Mutating an antibody against a RelE/ParE family toxin

The target is a type II toxin-antitoxin system RelE/ParE family toxin from Candidatus Uhrbacteria.

Target sequence: MFQVFISDDAGEFVRSLPKDAREKMKDIFRALQFYPQTKHLRMKKLTGQEVFRIRVGRYRILCEIDGKMCRIDINAINDRKDVYR

Starting antibody Fv, numbered sequentially along each chain: VH: EVQLQESGPSLVKPSQTLSLTCSVTGDSVTSIYWSWIRKFPGNKLEYMGYINYNGNTYYHPSLKSRISITRDTSKNQYYLQLNSVTTEDTATYYCARLSRGYWGQGTSVTVSS VL: DIVLTQSPATLSVTPGDSVSLSCRASQSVEELLHWYQQKSHESPRLLIKYISNRMSGIPSRFSGSGSGTDFTLSINSVETEDFGMYFCQQSLQDPKTFGGGTKLEIK

Predicted starting complex, target first:
Amino acid sequence: MFQVFISDDAGEFVRSLPKDAREKMKDIFRALQFYPQTKHLRMKKLTGQEVFRIRVGRYRILCEIDGKMCRIDINAINDRKDVYR
Amino acid sequence: EVQLQESGPSLVKPSQTLSLTCSVTGDSVTSIYWSWIRKFPGNKLEYMGYINYNGNTYYHPSLKSRISITRDTSKNQYYLQLNSVTTEDTATYYCARLSRGYWGQGTSVTVSS
Amino acid sequence: DIVLTQSPATLSVTPGDSVSLSCRASQSVEELLHWYQQKSHESPRLLIKYISNRMSGIPSRFSGSGSGTDFTLSINSVETEDFGMYFCQQSLQDPKTFGGGTKLEIK
């Protein structure tokens, strides 16, 4: 089972979200513990370096998955509205 | 806290091999992607390559015939070897865990006769 | 290789000014665009990753925006410790590449 680590910045972002969005993010982080049994998540591999994007409504979670260490790092959460300004 | 420290010669003669060591504390070199980057005079940064968790390597195409990146997991170190150096290889060399923004302090290498 | 073109090459400002630094990619780098600061005699410091995500300890006066091929690092009210080199870097495609840099200097 994978350990999921959340960066300080991503954690702060999640804490600032409306309750519904925050709970959905937490559900996704729990589901990631069962990687690769995560076909219900809208995941796309962005590079050969184990970087993945997960789409959650208008939000994008960027994470790294280390299969050998069974570790997932949530590196960033982008809001599509903010990055296109 | 993850720390990286480069070590090796500061002066290398042309045609020789440059060998550098990156010593890592606070993380394992068997974790994902450990990189070498160099900065030329004039502030140009060049990504040289990496070694990943399973020991596979990637090398910049312009360096592929001359570069080798290896590791020693028992010492928690990884290494750069650059063969047949010229004065154009004069640069500051950094080891880095790039996706997390961890960089060594850099080591200045001059290639001169 | 994906070429990152930064402009301007040099930006001369007075502390308190607000500035924008441009990075343009030769092809889409999606969201894998990052910004570094490098001061004299220091290692590069990661400021912002994935377009807009400030690293821990980076002041809120730094912000990033953009998409695909056009990206901006903004510094609201430049402080004296902000002078130095700024590089963008893409990690979508190997080889990873850096921009040529923008030097932020005192006017």

All structures and binding outcomes here are computed, and none has been measured.

Is heavy-chain S31N predicted to gain or lose affinity for the target?

Result: Likely neither; predicted affinity holds. Heavy-chain Ser31 only grazes target Asp66, and asparagine only grazes target Met69. One marginal contact replaces another, and the starting design stays.

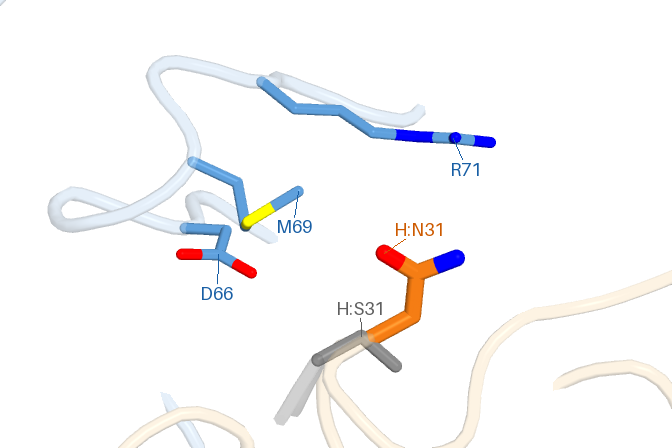
Heavy-chain S31N near target Asp66, Met69 and Arg71, with the old side chain gray, the new one orange and target residues blue. Only one of the repeated predictions is pictured each time, with dashes for its possible hydrogen bonds; the description keeps to bonds found in a majority of the models.

Which is predicted to bind more tightly, light-chain Y50W or the starting design?

Result: The starting design, by a wide margin. Light-chain Tyr50 rests against target Leu62, Asn75 and Ala76 and makes a backbone hydrogen bond with target Asn78. With tryptophan, the complex cannot be placed reliably. The double ring may be too bulky, though that is only an inference.

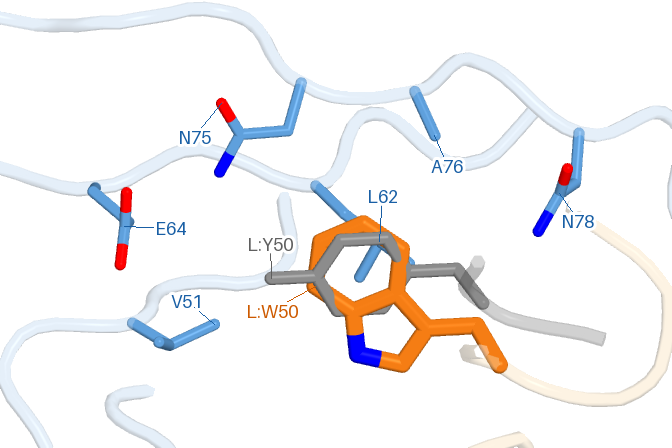
Light-chain Y50W with target Leu62, Asn75, Ala76 and Asn78.

Should heavy-chain R100L be avoided?

Result: Not necessarily; it is predicted to be neutral, and the starting design stays. Heavy-chain Arg100 forms salt bridges with target Glu64 and Asp73, but also sits near the positive target Arg71. Leucine gives up attraction and repulsion alike and just brushes target Asn75. A new salt bridge between light-chain Lys49 and target Asp9 may also compensate.

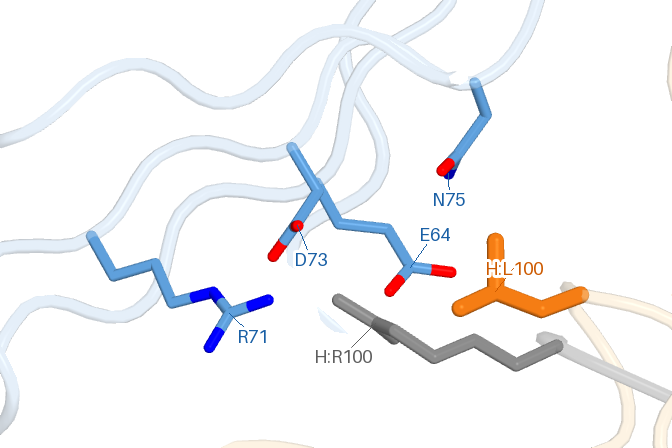
Heavy-chain R100L with target Glu64, Arg71, Asp73 and Asn75.

Is heavy-chain T30E expected to make the antibody stickier toward the target?

Result: Yes, it is predicted to be stickier, and it becomes the best design so far. Heavy-chain Thr30 hardly reaches target Lys68, while the longer, negative glutamate lies against it and forms a salt bridge. That pairing plausibly outweighs the loss of another, between light-chain Glu30 and target Lys44.

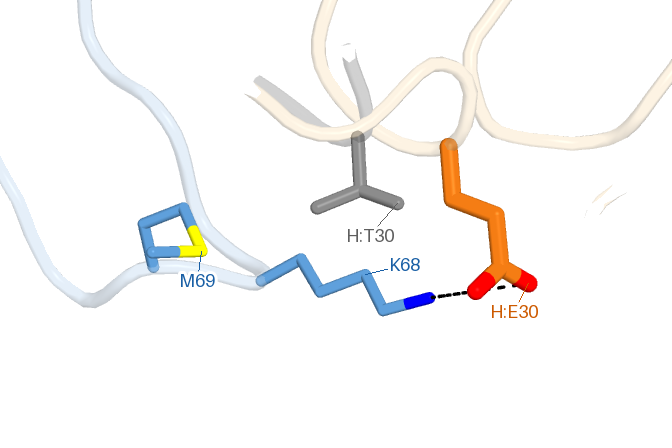
Heavy-chain T30E with target Lys68 and Met69.

Does light-chain L92Y raise or reduce predicted affinity?

Result: Predicted affinity falls. Light-chain Leu92 now makes only faint contact with target Leu46 and Thr47. Tyrosine adds a backbone hydrogen bond with target Thr47, but light-chain Lys49 slips off target Asn75. The large ring seems to earn little here.

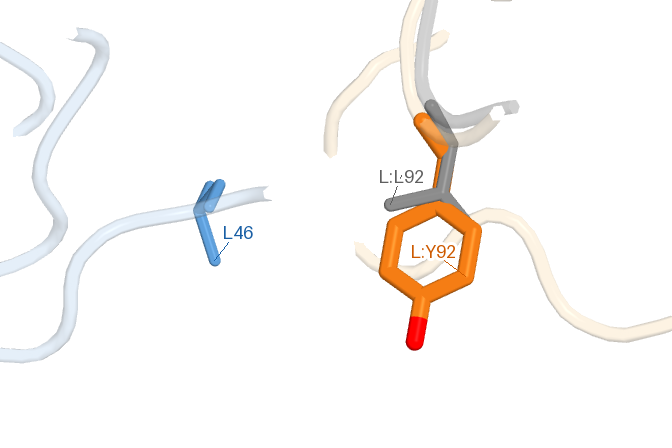
Light-chain L92Y with target Leu46.

Between light-chain L32M and the best design so far, which is modelled to bind more tightly?

Result: The best design so far. Light-chain Leu32 sits against target Leu46, and methionine reaches target Val51 as well. However, heavy-chain Arg100 loses its salt bridge with target Glu64, and heavy-chain Arg71 ends up near the like-charged target Lys68. The longer side chain may disturb how the antibody sits.

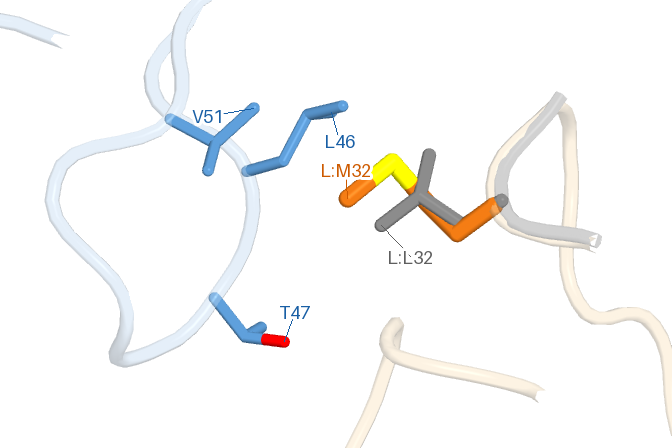
Light-chain L32M with target Leu46, Thr47 and Val51.

Should light-chain Y50S be avoided?

Result: Yes, predicted binding drops. Light-chain Tyr50 covers target Val51, Leu62, Asn75 and Ala76, whereas serine only skims target Leu62, Ala76 and Asn78. With both a larger and a smaller replacement losing, tyrosine appears well sized for this largely nonpolar patch.

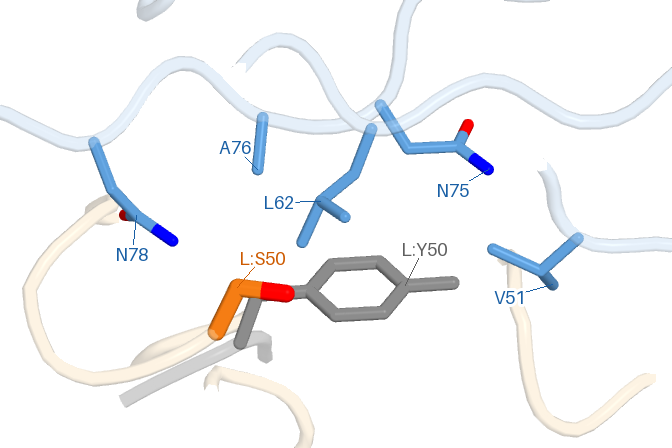
Light-chain Y50S with target Val51, Leu62, Asn75, Ala76 and Asn78.

Is light-chain N53F predicted to make the antibody stickier?

Result: No, it is expected to be less sticky. Light-chain Asn53 touches target Ala76 and hydrogen-bonds to target Asn78. Phenylalanine spreads across target Ala76, Ile77 and Asn78, but its ring cannot make that bond. Light-chain Tyr50 also loses its backbone bond with target Asn78, so the extra packing probably fails to repay the lost polar contacts.

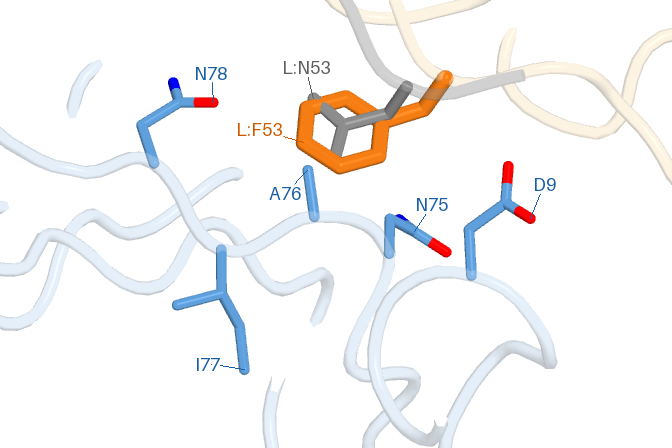
Light-chain N53F with target Ala76, Ile77 and Asn78.

Would heavy-chain S99G be expected to gain or lose affinity?

Result: Neither; computed affinity holds, and the mutation is not kept. Heavy-chain Ser99 hydrogen-bonds to target Glu64, which glycine scarcely contacts. The bond may be worth little, or a new salt bridge between light-chain Glu31 and target Arg60 may offset its loss.

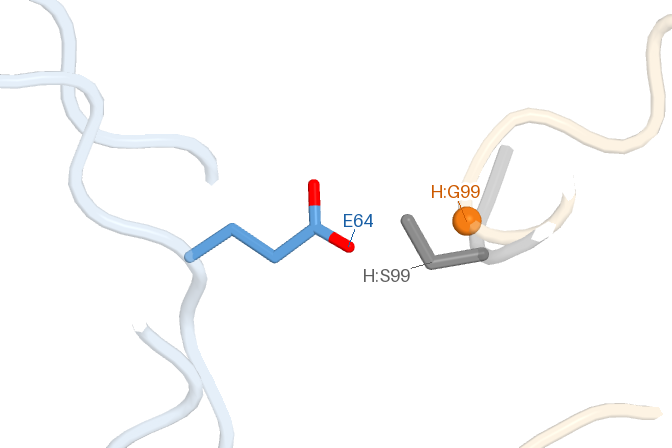
Heavy-chain S99G with target Glu64.

Which is predicted to hold the target more tightly, light-chain S52E or the best design so far?

Result: The S52E variant, which is carried forward alongside heavy-chain T30E. Light-chain Ser52 is almost out of reach of target Asn78, and glutamate settles against it. No new salt bridge appears and some packing is lost elsewhere, so the added reach is at most a partial explanation.

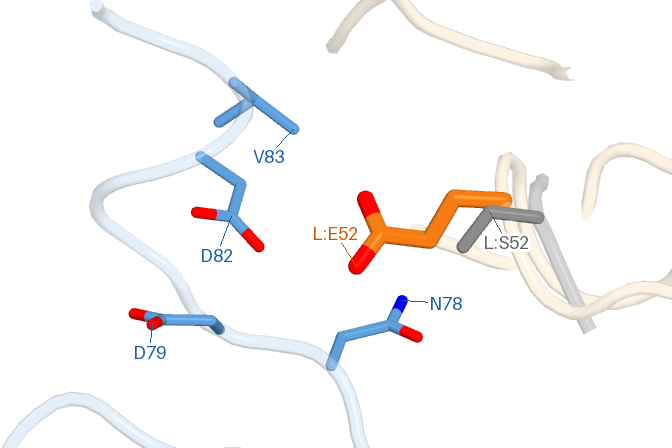
Light-chain S52E with target Asn78, Asp79, Asp82 and Val83.

Is heavy-chain N52S a mutation to avoid?

Result: Not necessarily; the prediction is neutral, and the design stays as it is. Neither asparagine nor serine keeps a steady contact with the target here, which probably explains why the swap matters so little.

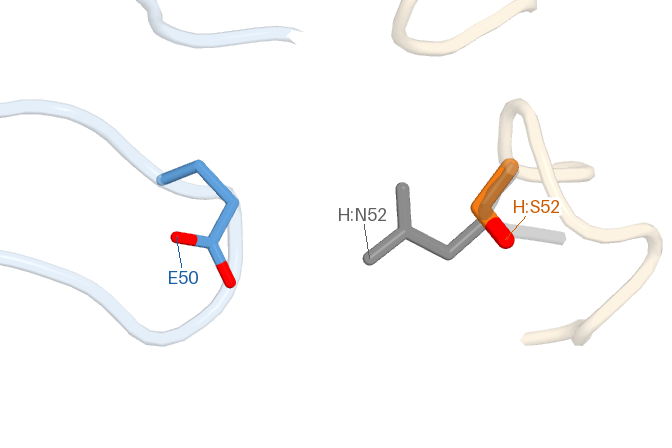
Heavy-chain N52S with target Glu50.

Is light-chain E31N expected to give a stickier antibody?

Result: No, it is predicted to be far less sticky. Light-chain Glu31 lies against target Arg53 and forms a salt bridge with it. Asparagine is shorter and uncharged, and the model finds no dependable binding arrangement for it. This suggests that the charge pair anchors the light chain.

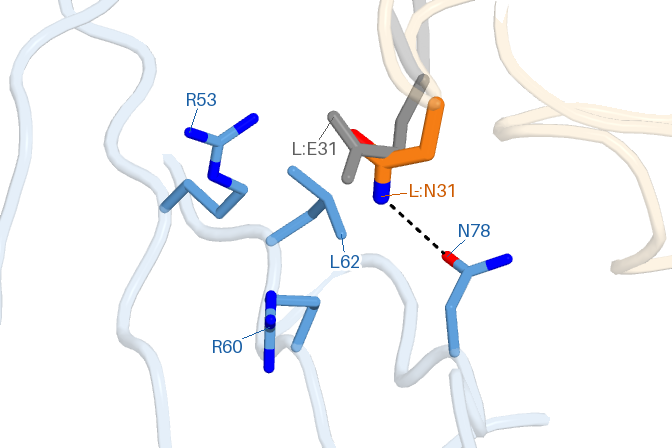
Light-chain E31N with target Arg53, Arg60, Leu62 and Asn78.

Is light-chain L32F predicted to gain or lose affinity?

Result: It is expected to lose a great deal. Light-chain Leu32 only brushes target Leu46 in this design, while phenylalanine presses on target Leu46 and Leu62. Meanwhile light-chain Tyr50 loses its packing with target Asn75, and light-chain Glu52 with target Asn78. The rigid ring may wedge these neighbors away from the target.

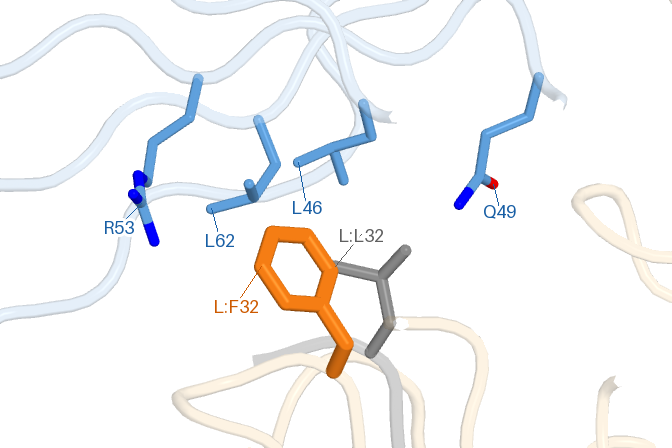
Light-chain L32F with target Leu46, Arg53 and Leu62.

Which is expected to bind more tightly, light-chain L32I or the best design so far?

Result: Neither; they look equivalent, so leucine stays. Isoleucine turns the light touch on target Leu46 into packing against target Leu46 and Val51, while heavy-chain Arg97 loses a salt bridge with target Glu64. Being branched, nonpolar and the same size as leucine may be why it is tolerated.

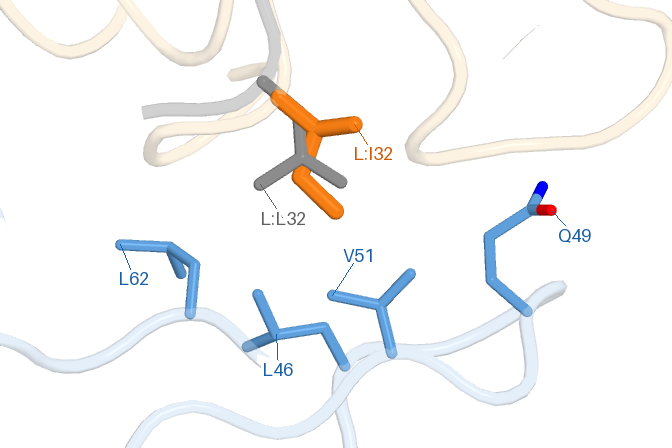
Light-chain L32I with target Leu46, Val51 and Leu62.

Should light-chain L92E be avoided?

Result: No, it boosts predicted binding and joins the best design so far. Light-chain Leu92 grazes target Thr47, and glutamate grazes target Arg53 without forming a salt bridge. The whole antibody shifts, so that heavy-chain Tyr33 hydrogen-bonds to target Lys45 and lies against target Gly48 and Glu50, while light-chain Glu30 loses its salt bridge with target Arg53. The gain may come from this reseating, perhaps encouraged by a negative charge that neither leucine nor tyrosine offers.

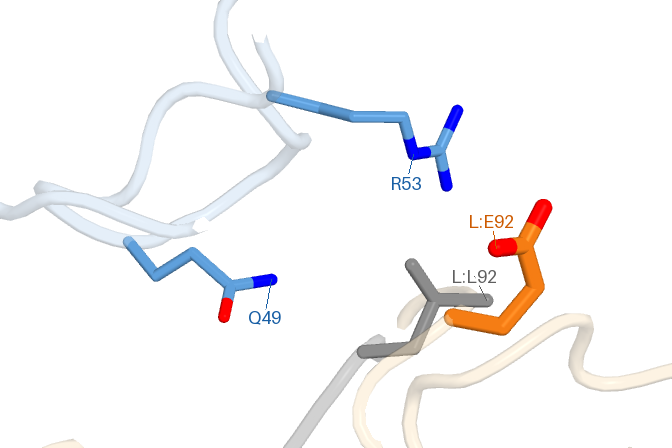
Light-chain L92E with target Gln49 and Arg53.

Is light-chain L32T predicted to make the antibody stickier?

Result: No, it is modelled as much less sticky. Light-chain Leu32 rests on target Leu46, but the smaller, polar threonine only skims target Leu46 and Arg53. Heavy-chain Tyr33 loses its bond to target Lys45, and heavy-chain Arg97 and Ser99 lose theirs to target Glu50. Together with methionine, phenylalanine and isoleucine, this suggests that the site needs a nonpolar side chain of roughly leucine's size and shape.

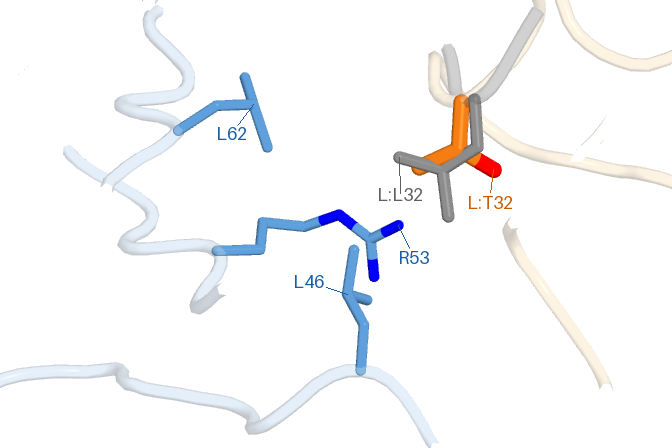
Light-chain L32T with target Leu46, Arg53 and Leu62.

Is heavy-chain I32V expected to gain or lose affinity?

Result: It is predicted to gain, and the mutation is kept. Heavy-chain Ile32 packs against target Glu50 and Asp66, and valine does the same with one carbon fewer. The contacts do not explain the improvement.

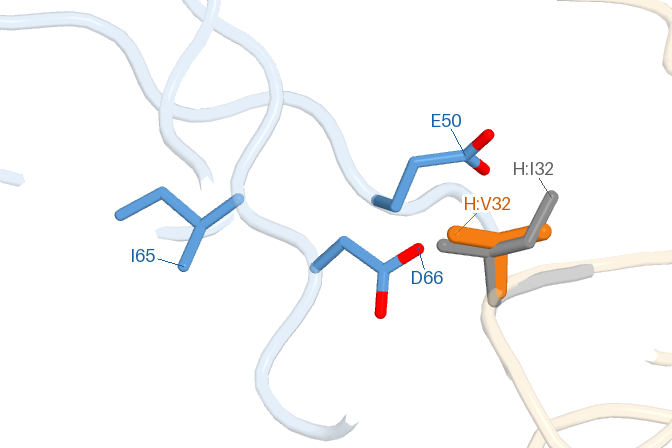
Heavy-chain I32V with target Glu50, Ile65 and Asp66.

The best design overall carries heavy-chain T30E and I32V with light-chain S52E and L92E. It is predicted to bind far better than the starting antibody, with a confidently modelled interface.

Final sequence: VH: EVQLQESGPSLVKPSQTLSLTCSVTGDSVESVYWSWIRKFPGNKLEYMGYINYNGNTYYHPSLKSRISITRDTSKNQYYLQLNSVTTEDTATYYCARLSRGYWGQGTSVTVSS VL: DIVLTQSPATLSVTPGDSVSLSCRASQSVEELLHWYQQKSHESPRLLIKYIENRMSGIPSRFSGSGSGTDFTLSINSVETEDFGMYFCQQSEQDPKTFGGGTKLEIK

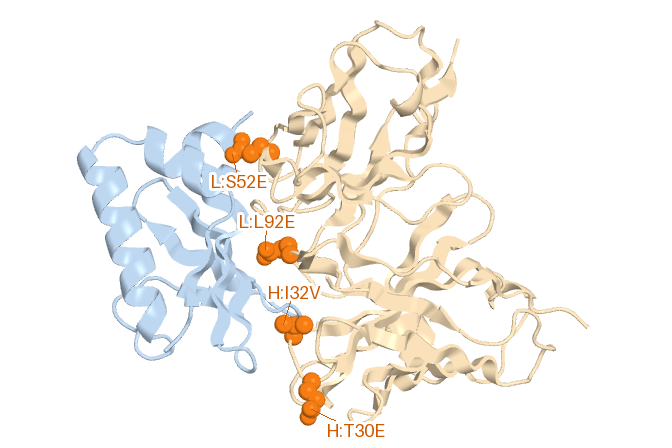
The whole final complex, with the target pale blue, the antibody pale orange and the side chains that differ from the start as orange spheres.

So what does this target want? The predictions favor acidic partners for two of its positive residues, with light-chain Glu31 facing target Arg53 and heavy-chain Glu30 facing target Lys68. They favor light-chain Tyr50 over target Leu62 and Ala76, hydrogen bonding from light-chain Asn53 to target Asn78, and leucine or isoleucine at light-chain position 32 against target Leu46. Glutamate at light-chain positions 52 and 92 and valine at heavy-chain position 32 also help, for less clear reasons.

In the final model, heavy-chain Tyr33 lies along target Lys45 and Gly48 to Glu50, while heavy-chain Arg97, Ser99 and Arg100 meet the acidic patch of target Glu50, Glu64 and Asp73. Heavy-chain Ser99 and Arg100 could each be replaced without predicted cost, though both were tested before the antibody shifted.

On the light chain, the predictions argue against removing the charge at position 31, swapping Tyr50 for something much larger or smaller, adding aromatic rings at 32, 53 or 92, and putting methionine or threonine at 32. Touching more of the target does not by itself improve predicted binding, especially when existing hydrogen bonds or salt bridges are lost along the way.